Substitutions in a minibinder against a Polyangiaceae peptidylprolyl isomerase

An asparagine on a β-strand, offering hydrogen bonds through both its backbone and its side chain, marked the binding site on the target, a peptidylprolyl isomerase from Polyangiaceae. An 88-residue, four-helix minibinder was varied against this site. All structures and outcomes were computed rather than measured, with changes in binding reflecting how a prediction model rated each variant's interface.

Target sequence: MRLRLLANIIVPLVATGCCNAGSDPSQSAQPSTSAAPPAASAAPSAAETPAPAPTAERQIAGAAHILITWKGAERAPKTVTRSKEDAKKRAEEVLKQVKDGKATFEELVAKYTDDEISKAANGALGNFERNAMPPAFADATFAMEVGKTSDIVETPQGFHIIKRTR

Starting binder: QSLLEFINSIYNNFTYVIRQYLPDKEEKEKLREIADESVLELKKSKPESYEEAVELMLARFEELSKYVDPEKYKKAMEKFLDIVEENQ

Initially, binder helix 1 lay along target A124 to N127, the asparagine in question. Helix 2 faced target R75 and I117, while helices 3 and 4 met the target's N-terminal helix, with helix 4 also reaching target R58. Each candidate was made from the incumbent, the best design up to that point, and all substitutions were in the binder.

N87I, at the end of helix 4, was predicted to be advantageous. The isoleucine still lay against target N127 and made a backbone hydrogen bond to it, while adding contact with target I60. The binder shifted, and its N13 gained contacts with target F128 and E129. A nonpolar side chain probably suited I60 better than an amide did. This candidate became the incumbent.

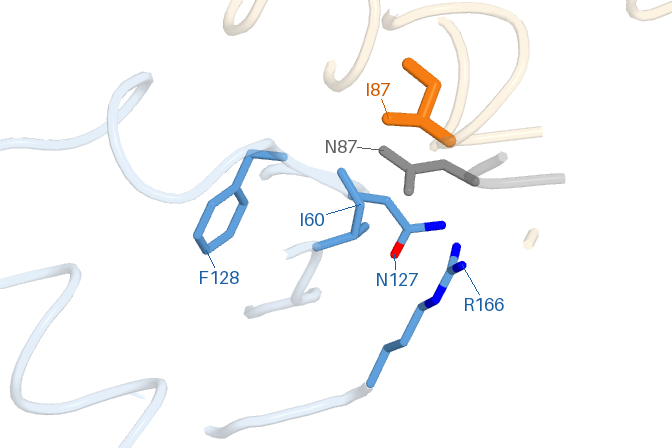
N87I beside target I60, N127, F128 and R166, with the old side chain in gray, the new one in orange and target residues in blue. The close-ups each come from a single predicted structure, whose polar contacts are dashed; a bond that most other predictions lack is treated as absent in the text.

Q1M was predicted to be tolerated, leaving the incumbent in place. The N-terminal glutamine had hydrogen-bonded to the backbone and side chain of target N127, whereas methionine simply rested against that residue. The packing apparently made up for the lost bonds.

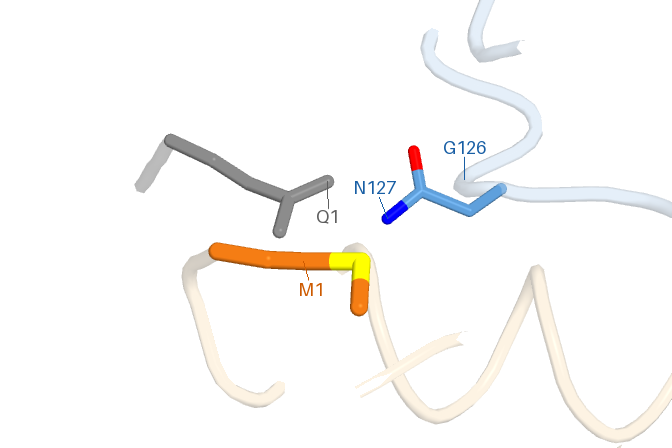
Q1M beside target G126 and N127.

The combination R32I/D36E/F61L/M77I was predicted to be damaging and was dropped. In helix 2, I32 removed a positive charge near target R75 but gave up most of the contact, and E36 preserved the salt bridge to that arginine. Binder position 61 had no stable contact in either form, and position 77 lost a faint one with target I10. Reduced packing may have outweighed the relief of repulsion, though no single substitution could be blamed.

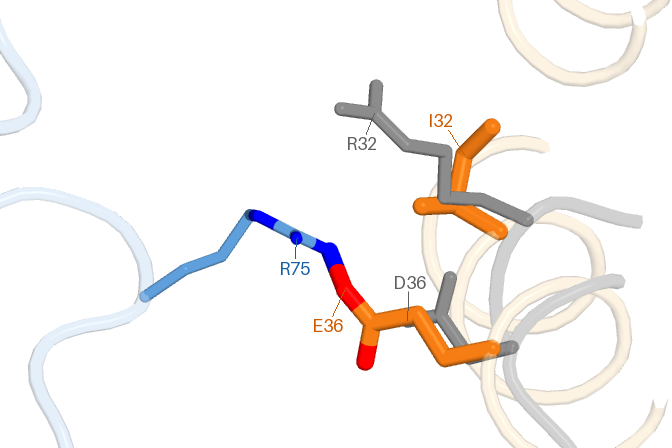
R32I and D36E near target R75, with the old binder superimposed on the new pose.

For K79Q/L81I/I87N, all in helix 4, the predicted effect was damaging, and the incumbent stood. Q79 removed a like charge near target R58, and I81 touched target L3 and A7 in place of A7 and I10. The restored N87 lost contact with target I60, as did binder E86. Reversing the earlier gain was a plausible cause, but the other substitutions may have contributed.

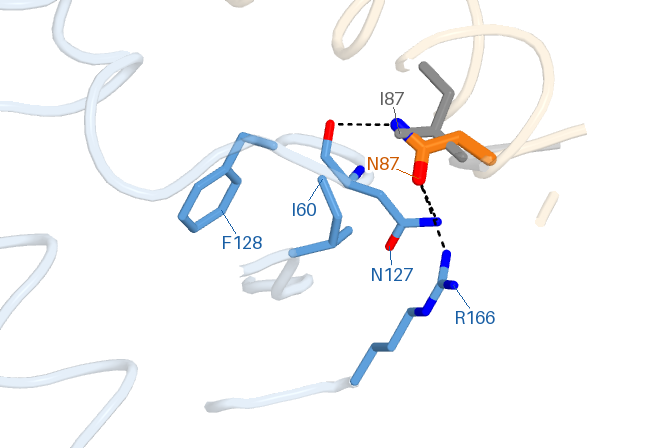
I87N near target I60, N127, F128 and R166, with the old binder superimposed on the new pose.

N12I/D36L/E55R/M77L was predicted to be advantageous, and all four substitutions were carried forward. In helix 1, position 12 exchanged a hydrogen bond to the target L125 backbone and contact with M133 for packing against L125. Binder L36 abandoned the salt bridge with target R75 and settled against I117. Two formerly marginal positions also engaged, R55 with target L6 and L77 with target A7 and V11. Better coverage of hydrophobic surface was a likely explanation, although the individual contributions were not separated.

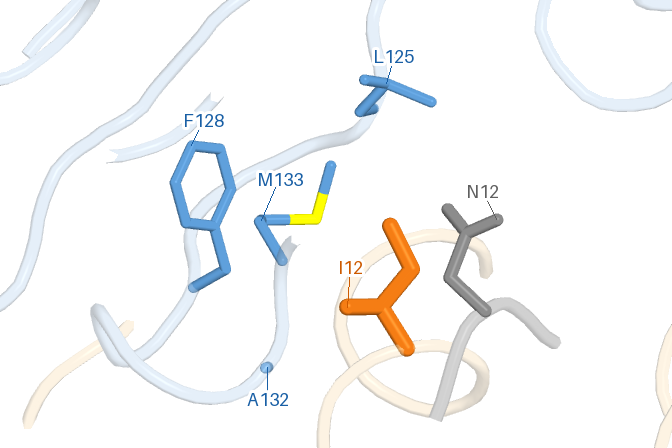
N12I among target L125, F128, A132 and M133.

The prediction for E5M/K28P/E86D was damaging, so it was set aside. M5 only grazed target A124, against which the glutamate had packed. The shorter D86 retained the salt bridge to target R58 but lost packing against R58 and I60 and a backbone hydrogen bond to R166. Binder position 28 made no lasting contact before or after, although proline there could have disturbed helix 2.

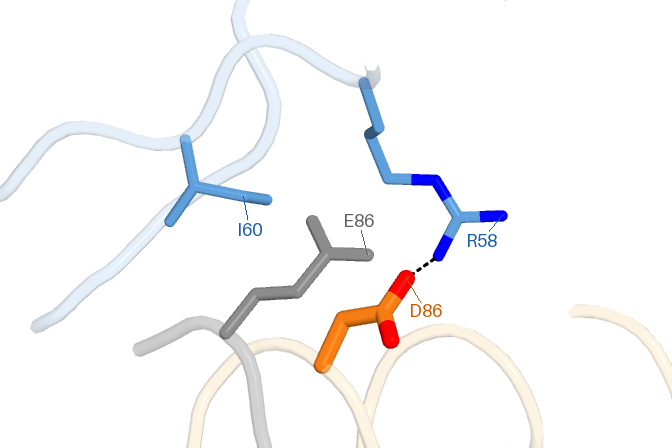
E86D beside target R58 and I60.

E86L alone was predicted to be tolerated and was not adopted. Leucine gave up the salt bridge and packing with target R58 but kept the contacts with target I60 and R166. Meanwhile, binder K79 paired with target E129. A negative charge at position 86 therefore appeared dispensable.

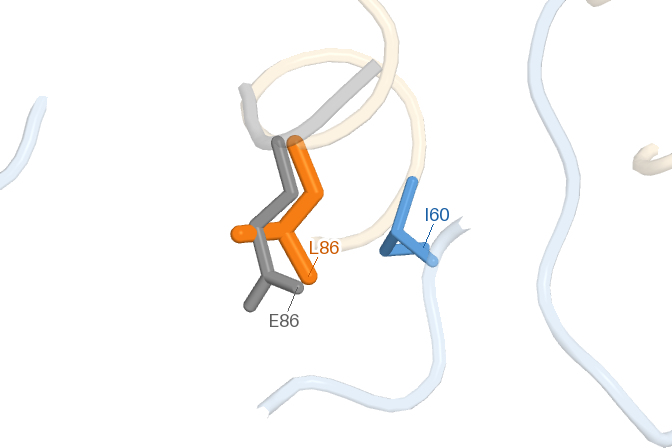
E86L beside target I60, with the old binder superimposed on the new pose.

A59R/E71Q/E85L/I87F was predicted to be damaging and did not displace the incumbent. Neither R59 nor Q71 engaged the target consistently, while L85 turned a marginal contact into packing against target R2 and L6. F87 still met target I60 and N127 but lost the backbone hydrogen bond to N127. The aromatic ring may have been too bulky beside the strand, though it was not tested alone.

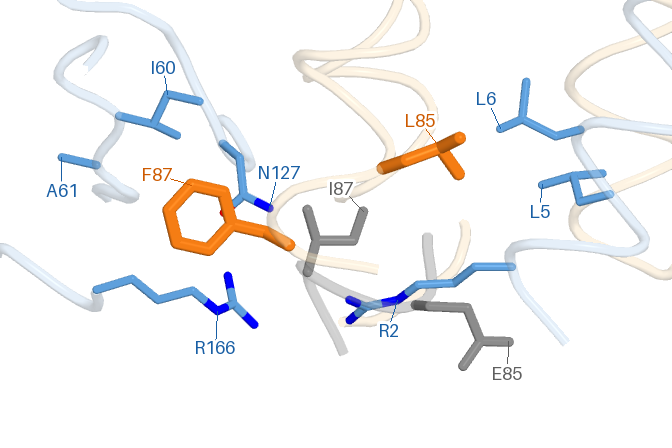
I87F and E85L with target residues including R2, L6, I60 and N127.

Y11S/I12F/R19Y/E86Q was predicted to be severely damaging and was discarded. In the incumbent, Y11 and I12 had rested on target I117 and L125, R19 had brushed target A132, and E86 had engaged target R58, I60 and R166. The candidate could not be placed reliably, so its contacts were unknown. Removing one ring and inserting another next to it may have spoiled the fit of helix 1.

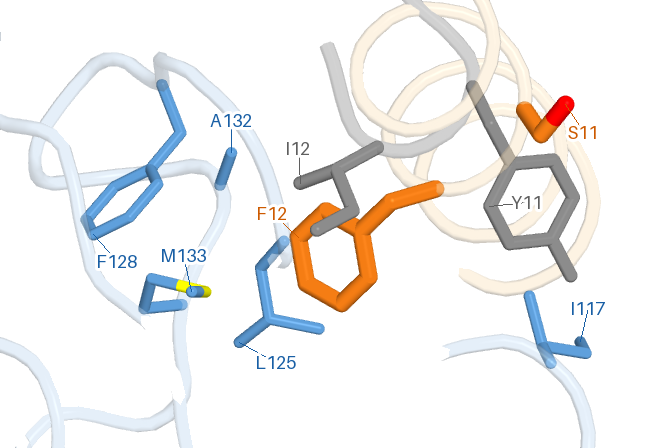
I12F and Y11S with target I117, L125, F128, A132 and M133.

The charge reversal K79E was predicted to be advantageous and gave a new incumbent. This helix 4 lysine had no stable contact by then, though it had earlier sat near target R58, and the glutamate only just reached that arginine. As the binder moved, its E51 and L58 met target L5 and I9, while contacts with target L3, L6 and I10 were lost. A better charge match with R58 was plausible, but the direct contact was too faint to establish it.

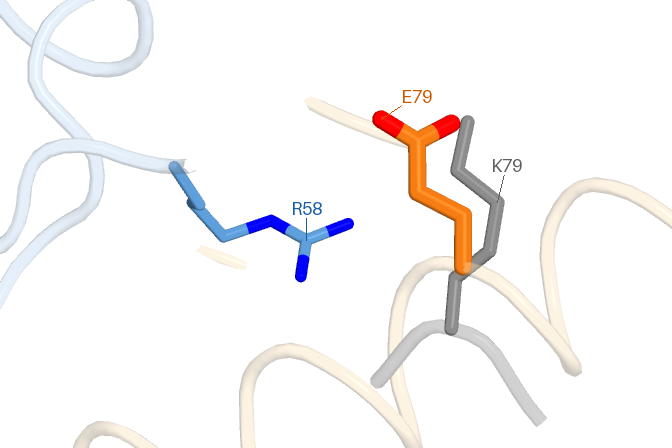
K79E near target R58.

Q1M, made on this incumbent, was predicted to be tolerated and was not retained. Packing against target G126 and N127 replaced the glutamine's hydrogen bonds, and binder S9 regained a backbone hydrogen bond with target L125. Binder L58 lost contact with target I9, and the exchanges seemed to balance.

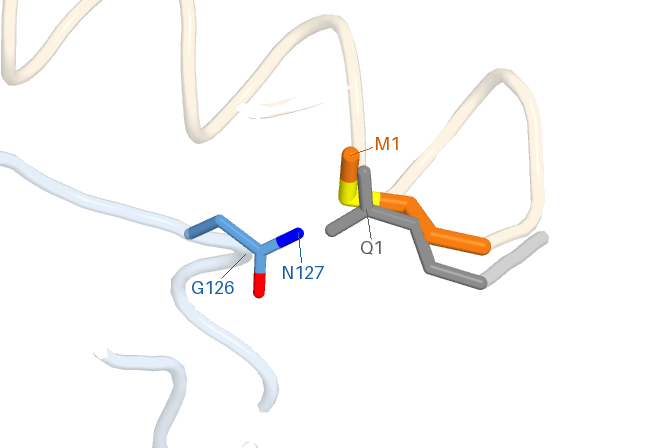
Q1M with target G126 and N127.

For Y11L/Y73F/L77M, the prediction was that all three together were tolerated, and the incumbent was unchanged. Position 11 only skimmed target I117 with either side chain. In helix 4, F73 and M77 lost their predecessors' contacts with target L13, faint for the tyrosine and firmer for the leucine. This suggested that those contacts contributed little.

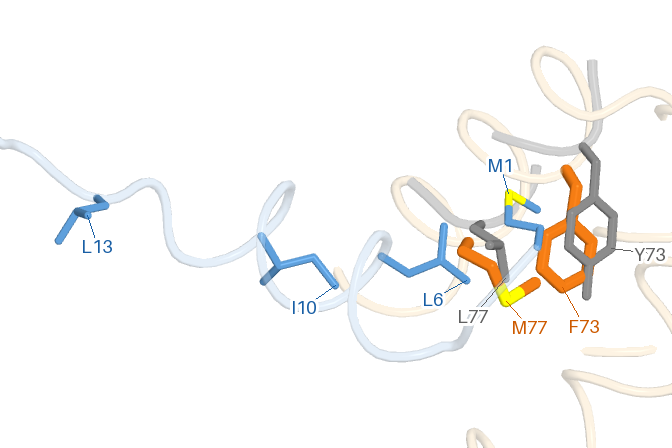
Y73F and L77M with target M1, L6, I10 and L13.

S9Y/V54D/E85Y was predicted to be severely damaging and was rejected. Binder S9 had hydrogen-bonded to the backbone of target N127, V54 had lightly touched target I9, and E85 had lain against target R2. No dependable arrangement of the new complex emerged. Tyrosine may not have fitted where serine approached the strand, and aspartate may have been ill-suited to the target's hydrophobic helix, but neither effect was isolated.

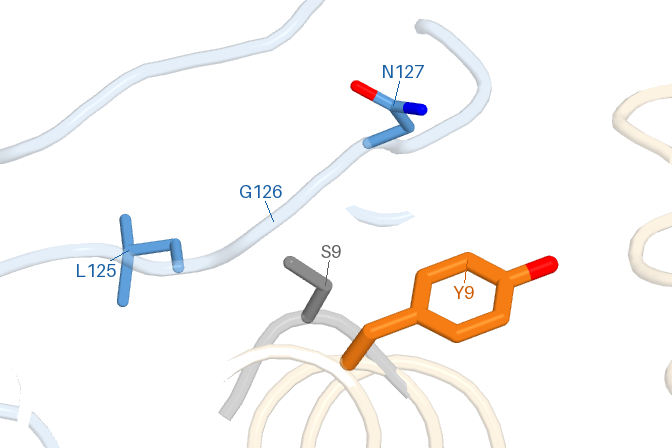
S9Y beside target L125, G126 and N127.

In helix 2, K43L was predicted to be damaging, so the lysine stayed. It had donated a hydrogen bond to the backbone of target I117, whereas leucine, shorter and lacking a side-chain donor, made no persistent contact. Loss of this bond was the likely cause, although the binder also shifted and lost contacts with target L5 and I9.

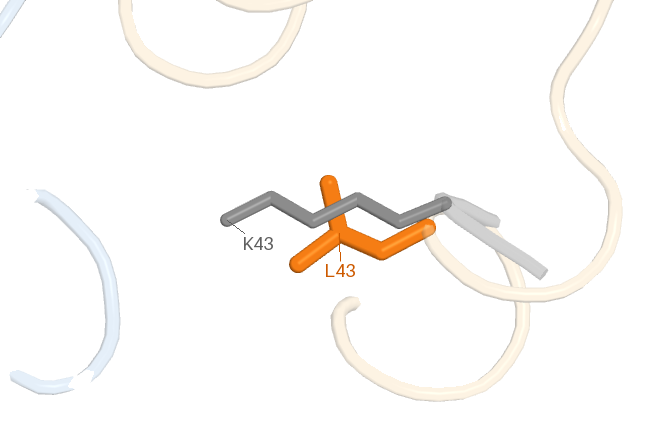
K43L, with the old binder superimposed on the new pose and no target residue near enough to be drawn.

The predicted effect of Q1T was damaging, and the incumbent was kept. Threonine lost the hydrogen bonds to target N127 and, unlike methionine, supplied no packing in return. Its short, branched side chain probably could not span the distance.

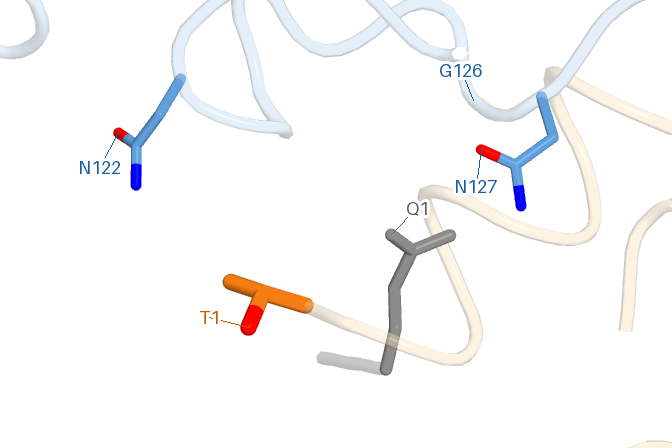
Q1T with target N122, G126 and N127.

Q1M/L58I/E86L was predicted to be advantageous and became the incumbent. M1 replaced hydrogen bonds to target N127 with packing, and I58 in helix 3 maintained contact with target I9. L86 lost its salt bridge but kept its other contacts with target R58, I60 and R166, while binder E79 took over the pairing with R58. Q1M and E86L had each been neutral alone, but E86L had been tested before K79E. The handover of the salt bridge might explain the gain, as might L58I, which was never tested separately.

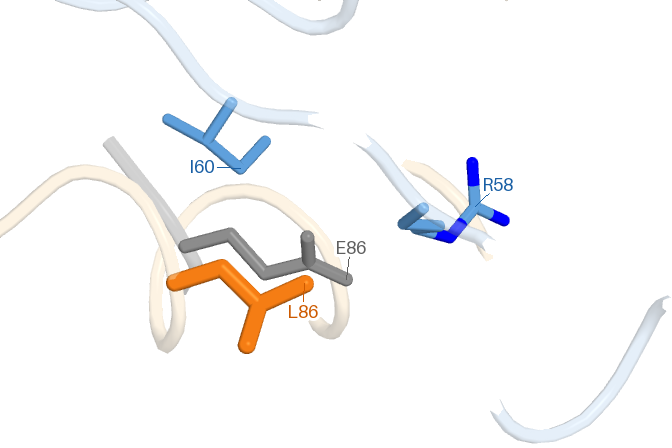
E86L with target R58 and I60.

L36I/P70Q/E78G was predicted to be damaging and was not carried forward. I36 still packed against target I117, position 70 had no regular contact in either form, and G78 lost only a glancing contact with target L6. These contacts did not explain the result, although glycine could have weakened helix 4.

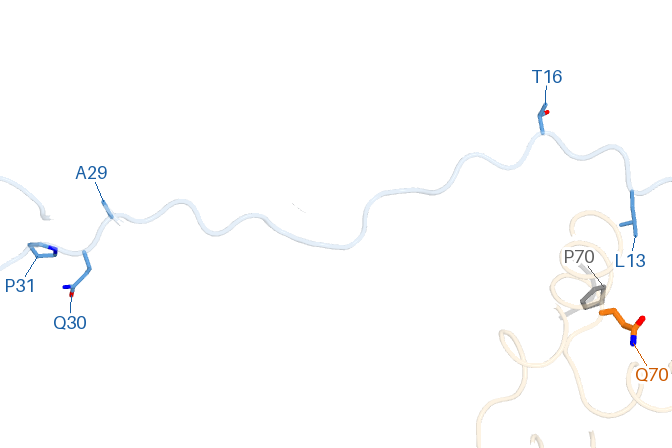
P70Q with target L13, T16, A29, Q30 and P31.

The best design overall carried Q1M/N12I/D36L/E55R/L58I/M77L/K79E/E86L/N87I. It was predicted to bind far better than the starting design, and its interface was modelled with confidence.

Final binder: MSLLEFINSIYINFTYVIRQYLPDKEEKEKLREIALESVLELKKSKPESYEEAVRLMIARFEELSKYVDPEKYKKALEEFLDIVELIQ

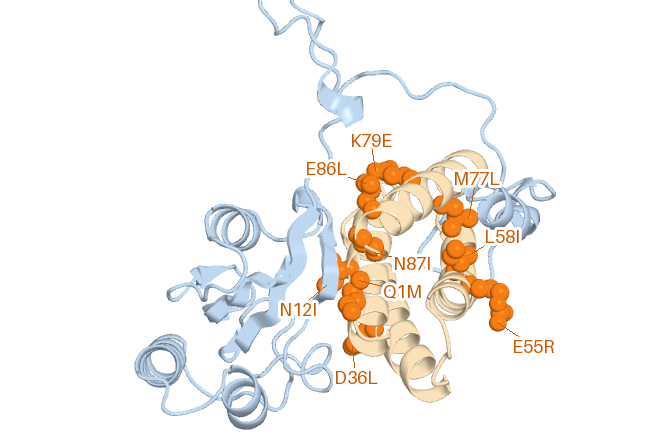
The final complex, with the target in pale blue, the binder in pale orange and side chains that differ from the start as orange spheres.

Overall, the predictions favored a binder that hydrogen-bonded to the target's exposed backbone and surrounded those bonds with nonpolar packing. Polar N8, S9 and N13 in helix 1 bonded along target A124 to E129, and K43 reached the backbone of target I117. Single substitutions supported keeping that lysine, placing isoleucine at 87 against target I60, and using glutamate at 79 near target R58. They also favored a long side chain, glutamine or methionine, at position 1 beside target N127. Support came only from combinations for binder I12 and L36 on target L125 and I117, for I58 on target I9, and for preferring leucine at 86 once E79 was present.

The predictions disfavored threonine at binder position 1 and leucine at 43. Less certainly, because other substitutions accompanied them, they argued against aromatic rings at 9, 12 and 87, where the binder approached the target strand, and against shortening position 86 to aspartate.